# Fitting a minibinder to a bacterial acetyltransferase

A phenylalanine projects from a loop of the target, the [ribosomal protein bS18]-alanine N-acetyltransferase of a Mollicutes bacterium, and meets two helices of a 70-residue minibinder. None of these binders has been made or assayed, so all structures and binding effects are computed predictions.

Target sequence: MIKKITNKDLEIVNELLQNIDRNEKVSIDMLEHPFFNYVGYTIDEKIVGIIKYSLIYDRIEIDYIYVIPEYRKNKIGTKLIEHVIDVSTRKKNIKILLEVRRGNVVARKLYESMGFKEITIRRNYYGNEDAIVYMGGESDG

Starting binder: SDFGKVLFLFAKIYRLFRPSREELLRYGRELASQFASEEAIERAVDRMQRYLDENGNEPPPKGFKPDEDQ

Each variant is built on the best design so far, called the reference. All mutations are in the binder.

## Helix 2 and the C-terminal loop

We begin with p.Glu30Arg/p.Lys62Phe. Glu30 in helix 2 hydrogen-bonds to target Tyr57, while loop residue Lys62 pairs with target Glu99 and bonds to the target backbone at Ile62 and Asp63. Versus the reference, this variant is predicted to be the weaker binder. No reliable binding mode emerges. Losing lysine's polar contacts is a plausible cause, but either mutation could be responsible.

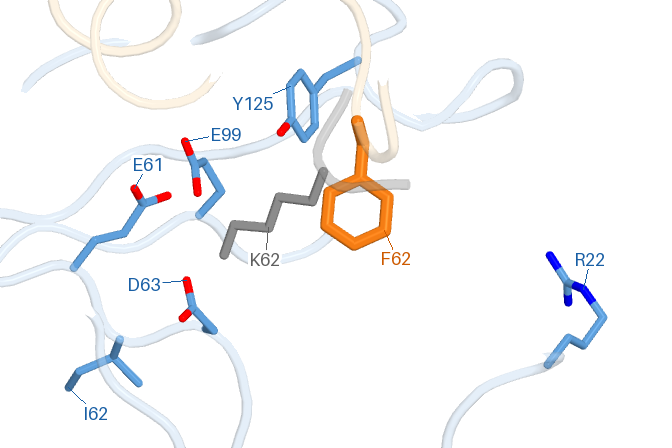
The p.Lys62Phe site, with the old side chain gray, the new one orange and target residues, including Ile62, Asp63 and Glu99, blue. Here and below, any dashes link polar atoms that lie close in one sampled model; a bond that most other predictions lack is treated as absent in the text.

## The target-facing sides of the helices

In helix 1, p.Phe8Val/p.Arg15Lys replaces a ring resting on target Phe36 and an arginine paired with target Glu61 and Glu99. The variant is predicted to bind about as favorably as the reference, which stays. Val8 makes no lasting contact, while Lys15 keeps both salt bridges and bonds to target Tyr125, so gains may offset losses.

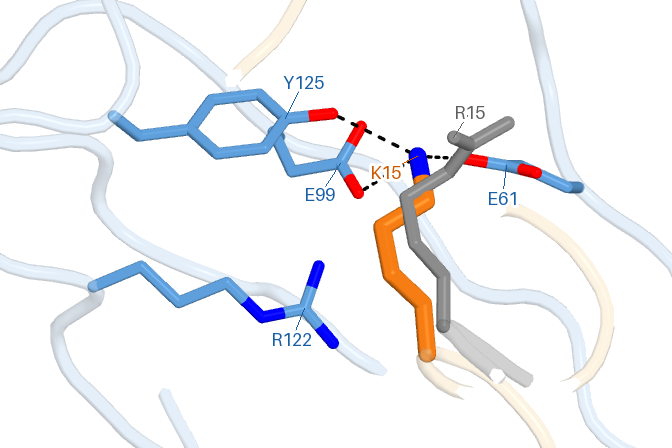
The p.Arg15Lys site with target Glu61, Glu99, Arg122 and Tyr125.

The binder is next altered by p.Leu16Lys, at a helix 1 leucine nestled among target Ile56, Arg59, Glu61 and Leu97. Its predicted grip loosens. The model cannot place it with confidence, perhaps because a charge is costly to bury among these side chains.

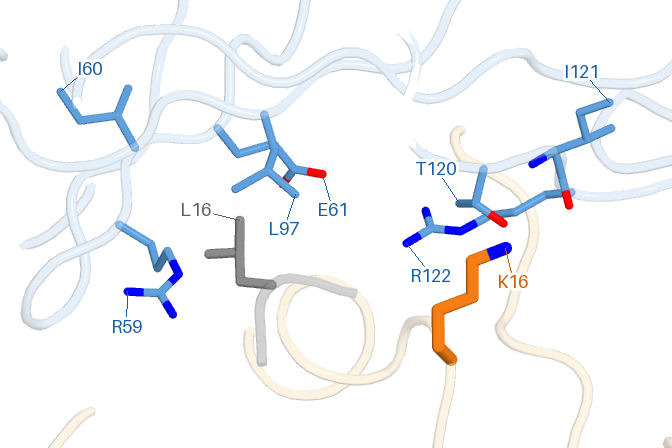
Mutation p.Leu16Lys, overlaid on the earlier pose, with target Arg59, Glu61 and Leu97.

With p.Phe35Asn, helix 2 gives up a ring that touches target His33 and the target's own Phe35, the loop phenylalanine. Computed binding is weaker than the reference's. The complex is poorly defined, and a small polar amide probably cannot replace the aromatic packing.

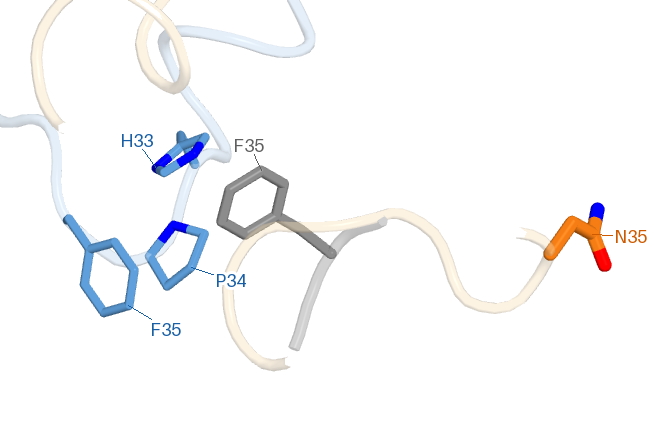
Mutation p.Phe35Asn, overlaid on the earlier pose, with target His33, Pro34 and Phe35.

Mutation p.Leu9Lys changes a leucine that meets target Phe35 from helix 1. This variant is predicted to be a weaker binder than the reference. Its placement is uncertain, but the target's ring seems to prefer nonpolar neighbors.

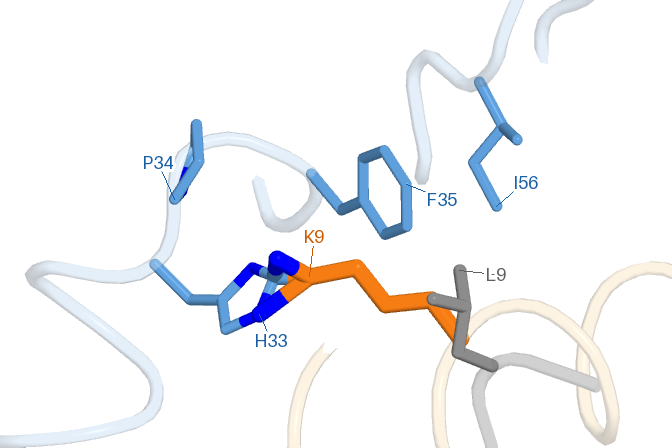
The p.Leu9Lys site with target Phe35 and Ile56.

Variant p.Leu16Pro returns to the leucine lying against target Ile56 and Leu97. It is predicted to bind less favorably than the reference. No convincing pose results. Proline may distort the helix and, like lysine, lacks leucine's branched nonpolar tip.

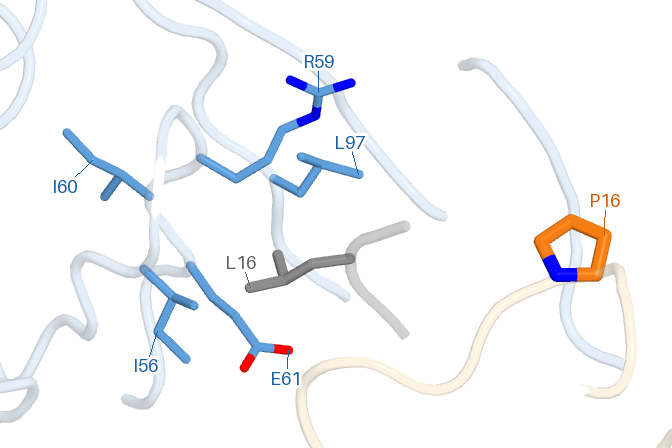
Mutation p.Leu16Pro, overlaid on the earlier pose, with target Ile56, Arg59 and Leu97.

Next door, p.Phe17Asp replaces a ring lying against target Ile56, Tyr57 and Arg59. The modelled grip slackens. There is no dependable structure to inspect, though a short carboxylate would presumably cover this surface poorly.

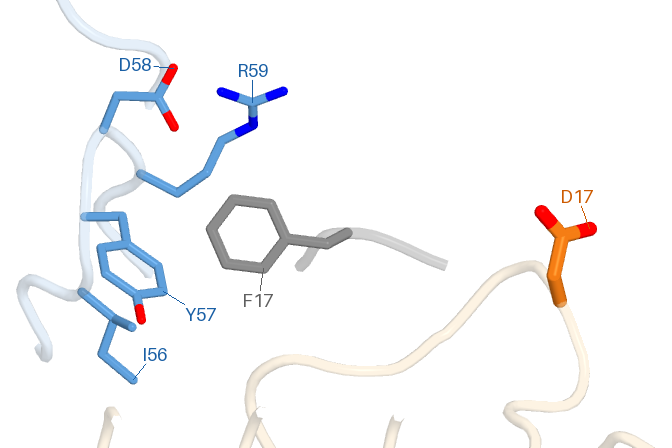
Mutation p.Phe17Asp, overlaid on the earlier pose, with target Ile56 through Arg59.

## Charges in and after helix 1

Mutation p.Arg18Asp reverses the charge of a loop arginine close to target Arg122. Predicted binding is stronger, and the variant becomes the reference. Asp18 has no stable partner, so the likely benefit is relief of repulsion. A residue can matter without touching the target.

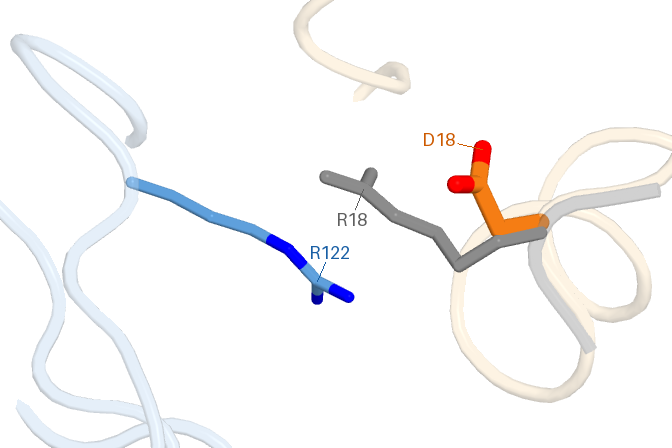
The p.Arg18Asp site with target Arg122.

Now consider p.Phe8Arg/p.Lys12Ala. Phe8 rests on target Phe36, while Lys12 bonds to target Ser54, touches Ile56 and forms salt bridges with Glu61 and Asp63. Versus the reference, this is expected to be the stronger binder, and both mutations are carried forward. Arg8 still lies on Phe36, Ala12 only grazes the target, and binder Lys5 gains contacts with target Asp29 and His33. Stripping water from Lys12 may cost more than its bonds repay, although neither mutation is tested alone.

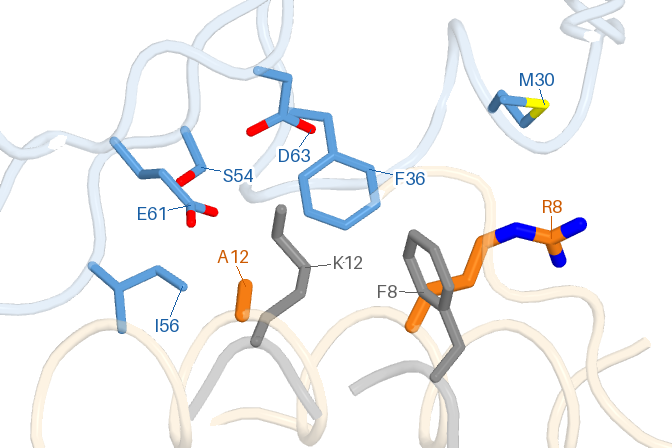
Mutations p.Phe8Arg/p.Lys12Ala with target Phe36, Ser54, Ile56, Glu61 and Asp63.

## Around target Tyr57, and out to helix 3

Mutation p.Leu31Ala shortens a helix 2 leucine that contacts target Phe35 and Tyr57. In the complex, the variant's computed binding is less favorable than the reference's. Alanine still reaches both rings but probably fills the space beside them less well.

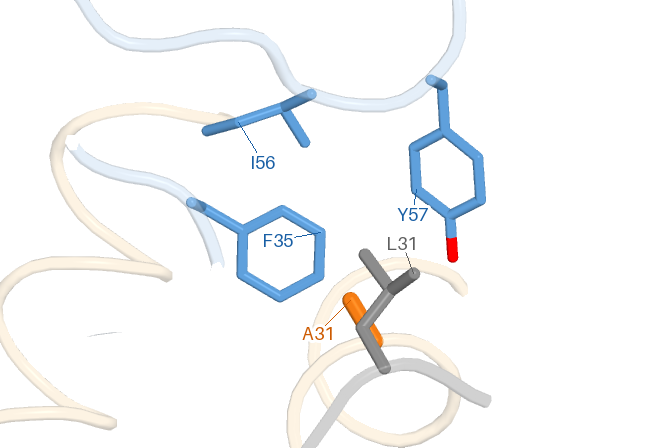
The p.Leu31Ala site with target Phe35, Ile56 and Tyr57.

The pair p.Phe17Tyr/p.Tyr27Arg alters two rings touching target Tyr57, one on helix 1 and one on helix 2. The predicted grip tightens, making this the reference. Tyr17 keeps its packing against target Tyr57 and Arg59, and adds hydrogen bonds to Asp58 and the backbone of Ile56, Asp58 and Arg59. Arg27 still leans on Tyr57. The added hydroxyl is an appealing explanation, but its contribution is not isolated.

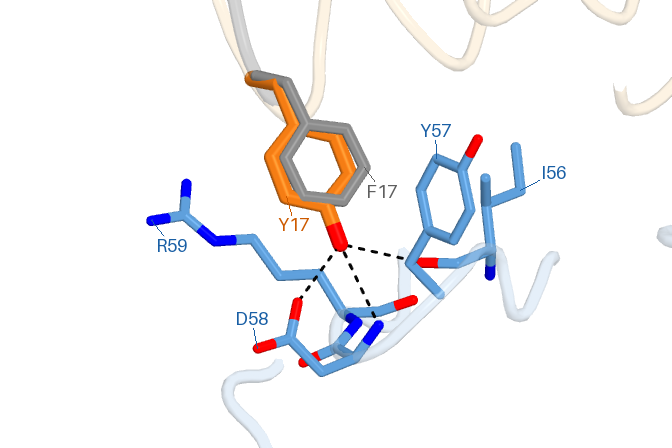
The p.Phe17Tyr site with target Ile56, Tyr57, Asp58 and Arg59.

In helix 3, p.Glu39Asp trims an acid with no persistent target contact. Computed binding is on par with the reference, which is retained. Asp39 also lacks a partner, as expected away from the interface.

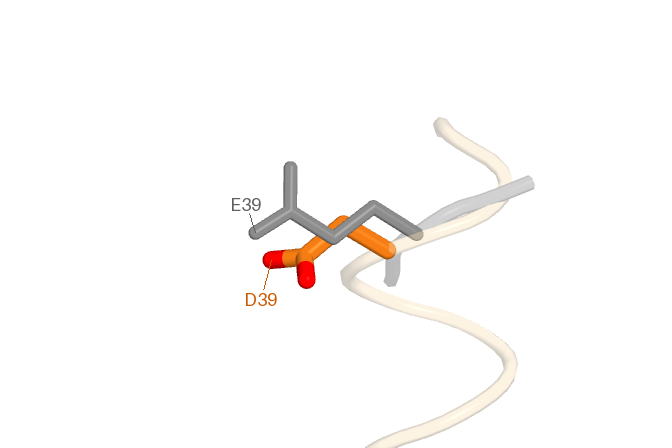
The p.Glu39Asp site, with no target residue near enough to draw.

Back in helix 2, p.Glu30Ile/p.Gln34Leu replaces polar residues that merely brush target Tyr57 and Phe35, respectively. This variant is predicted to be a far weaker binder than the reference. The new side chains make equally faint contacts, which leaves the large loss unexplained.

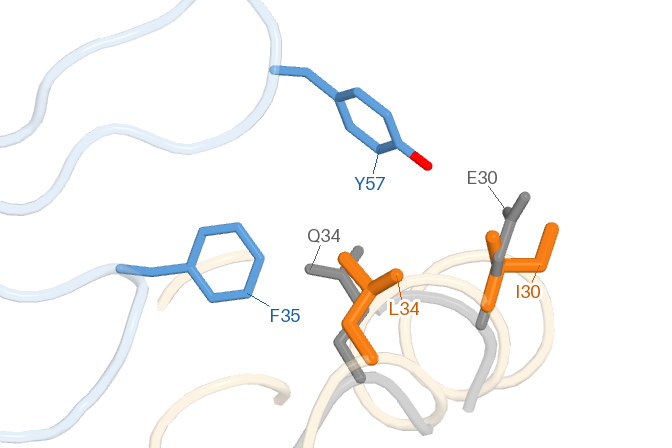
Mutations p.Glu30Ile/p.Gln34Leu with target Phe35 and Tyr57.

## From target Asp29 across the strands

Mutation p.Lys5Ile changes a helix 1 lysine that forms a salt bridge with target Asp29 and both touches and bonds to His33. The variant is predicted to bind far less favorably than the reference. Ile5 lies against target Asp29, Met30 and His33 without either polar link, suggesting that packing alone is a poor substitute here.

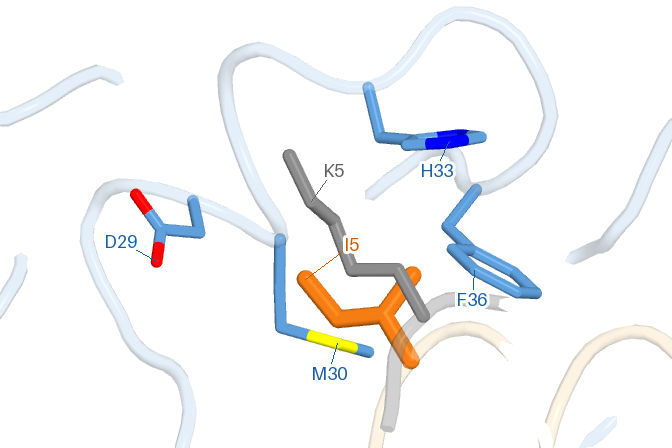
The p.Lys5Ile site with target Asp29, Met30 and His33.

With p.Ala12Ile, the binder gains bulk where alanine skims target Phe36, Ile56 and Glu61. Its modelled grip loosens. Ile12 presses on these residues and Ser54, while binder Arg15 loses its packing against Glu61. Crowding is a possible cause, consistent with alanine also faring well in place of lysine.

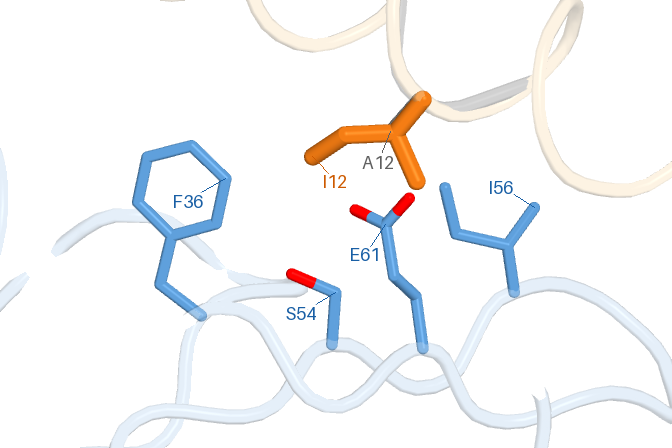
The p.Ala12Ile site with target Phe36, Ser54, Ile56 and Glu61.

Mutation p.Arg27Trp exchanges the arginine leaning on target Tyr57 for a large ring. Predicted binding roughly matches the reference, so arginine stays. Trp27 touches the same tyrosine, and binder Glu30 regains a hydrogen bond to it. Either long side chain apparently serves.

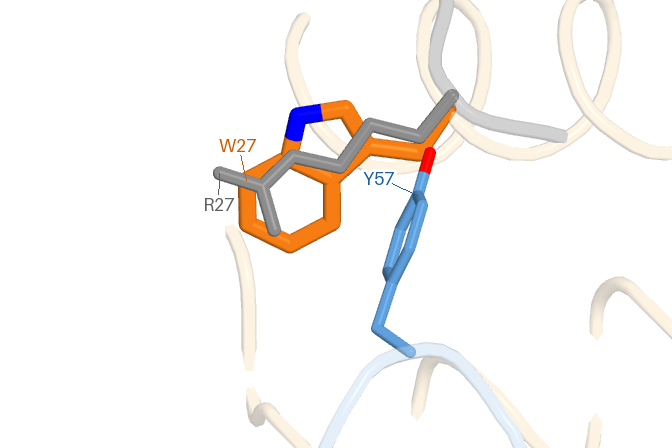
The p.Arg27Trp site with target Tyr57.

## Around target Arg122 and Tyr125

Mutation p.Arg15Gln neutralizes the arginine that packs against and pairs with target Glu61. Versus the reference, this is expected to be the weaker binder. Gln15 keeps a backbone hydrogen bond with target Arg122 and adds a bond to Tyr125, but loses Glu61. Since the earlier lysine variant holds level, positive charge seems to be what matters.

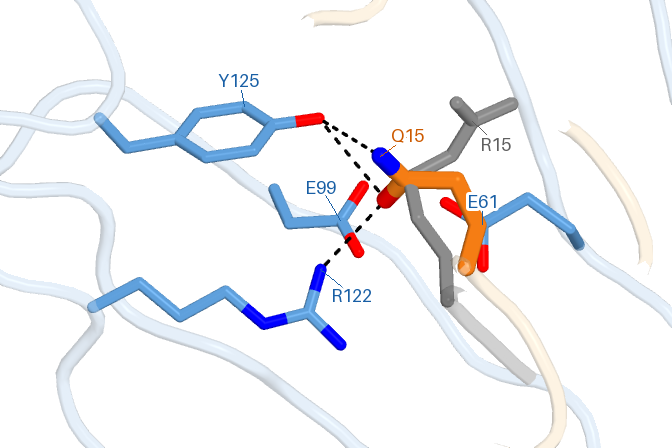
The p.Arg15Gln site with target Glu61, Glu99, Arg122 and Tyr125.

In the C-terminal loop, p.Glu58Gln neutralizes an acid with no regular target partner. The variant is predicted to bind more favorably than the reference and replaces it. Gln58 hydrogen-bonds to the backbone of target Arg123, perhaps because an amide can donate a bond where a carboxylate cannot. The gain comes despite binder Lys62 losing its links to target Glu99 and Tyr125.

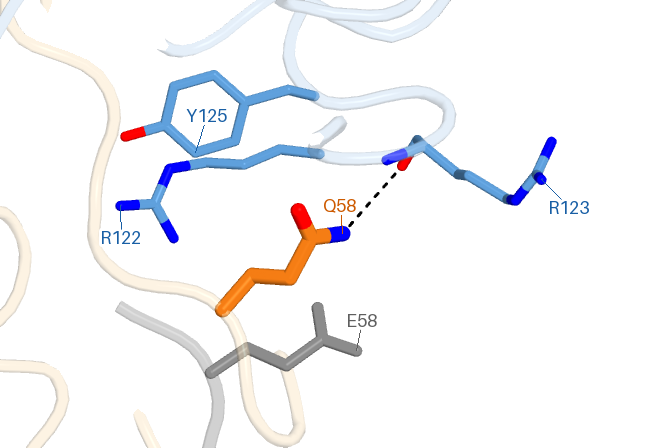
The p.Glu58Gln site with target Arg122, Arg123 and Tyr125.

## The whole interface

The best design carries p.Phe8Arg/p.Lys12Ala/p.Phe17Tyr/p.Arg18Asp/p.Tyr27Arg/p.Glu58Gln. It is predicted to bind far better than the start, with a confidently modelled interface.

Final binder: SDFGKVLRLFAAIYRLYDPSREELLRRGRELASQFASEEAIERAVDRMQRYLDENGNQPPPKGFKPDEDQ

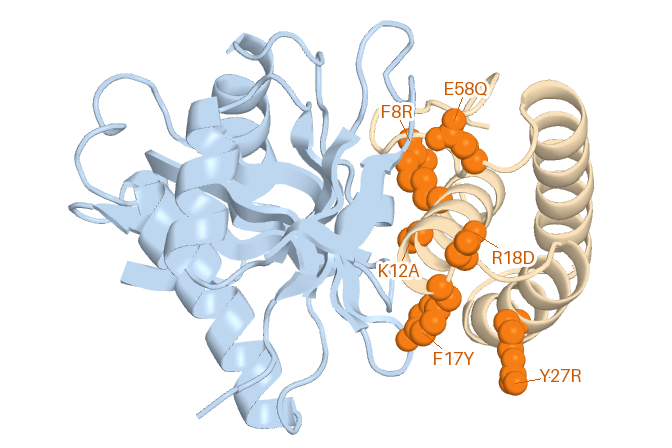
The final complex, with the target pale blue, the binder pale orange and side chains that differ from the start as orange spheres.

The predictions favor a nonpolar core, with binder Leu9, Leu31 and Phe35 around target Phe35, and binder Leu16 against target Ile56 and Leu97. Binder position 17 suits an aromatic ring, with tyrosine also able to bond to the target backbone, and position 12 appears to suit a small side chain.

Around that core, they favor binder Lys5 beside target Asp29 and His33, a positive residue at 15 for target Glu61, an acid over arginine at 18 near target Arg122, and glutamine at 58 for the backbone of target Arg123. They argue against charging or shrinking the core residues, placing proline at 16, and making the polar pair at 30 and 34 hydrophobic.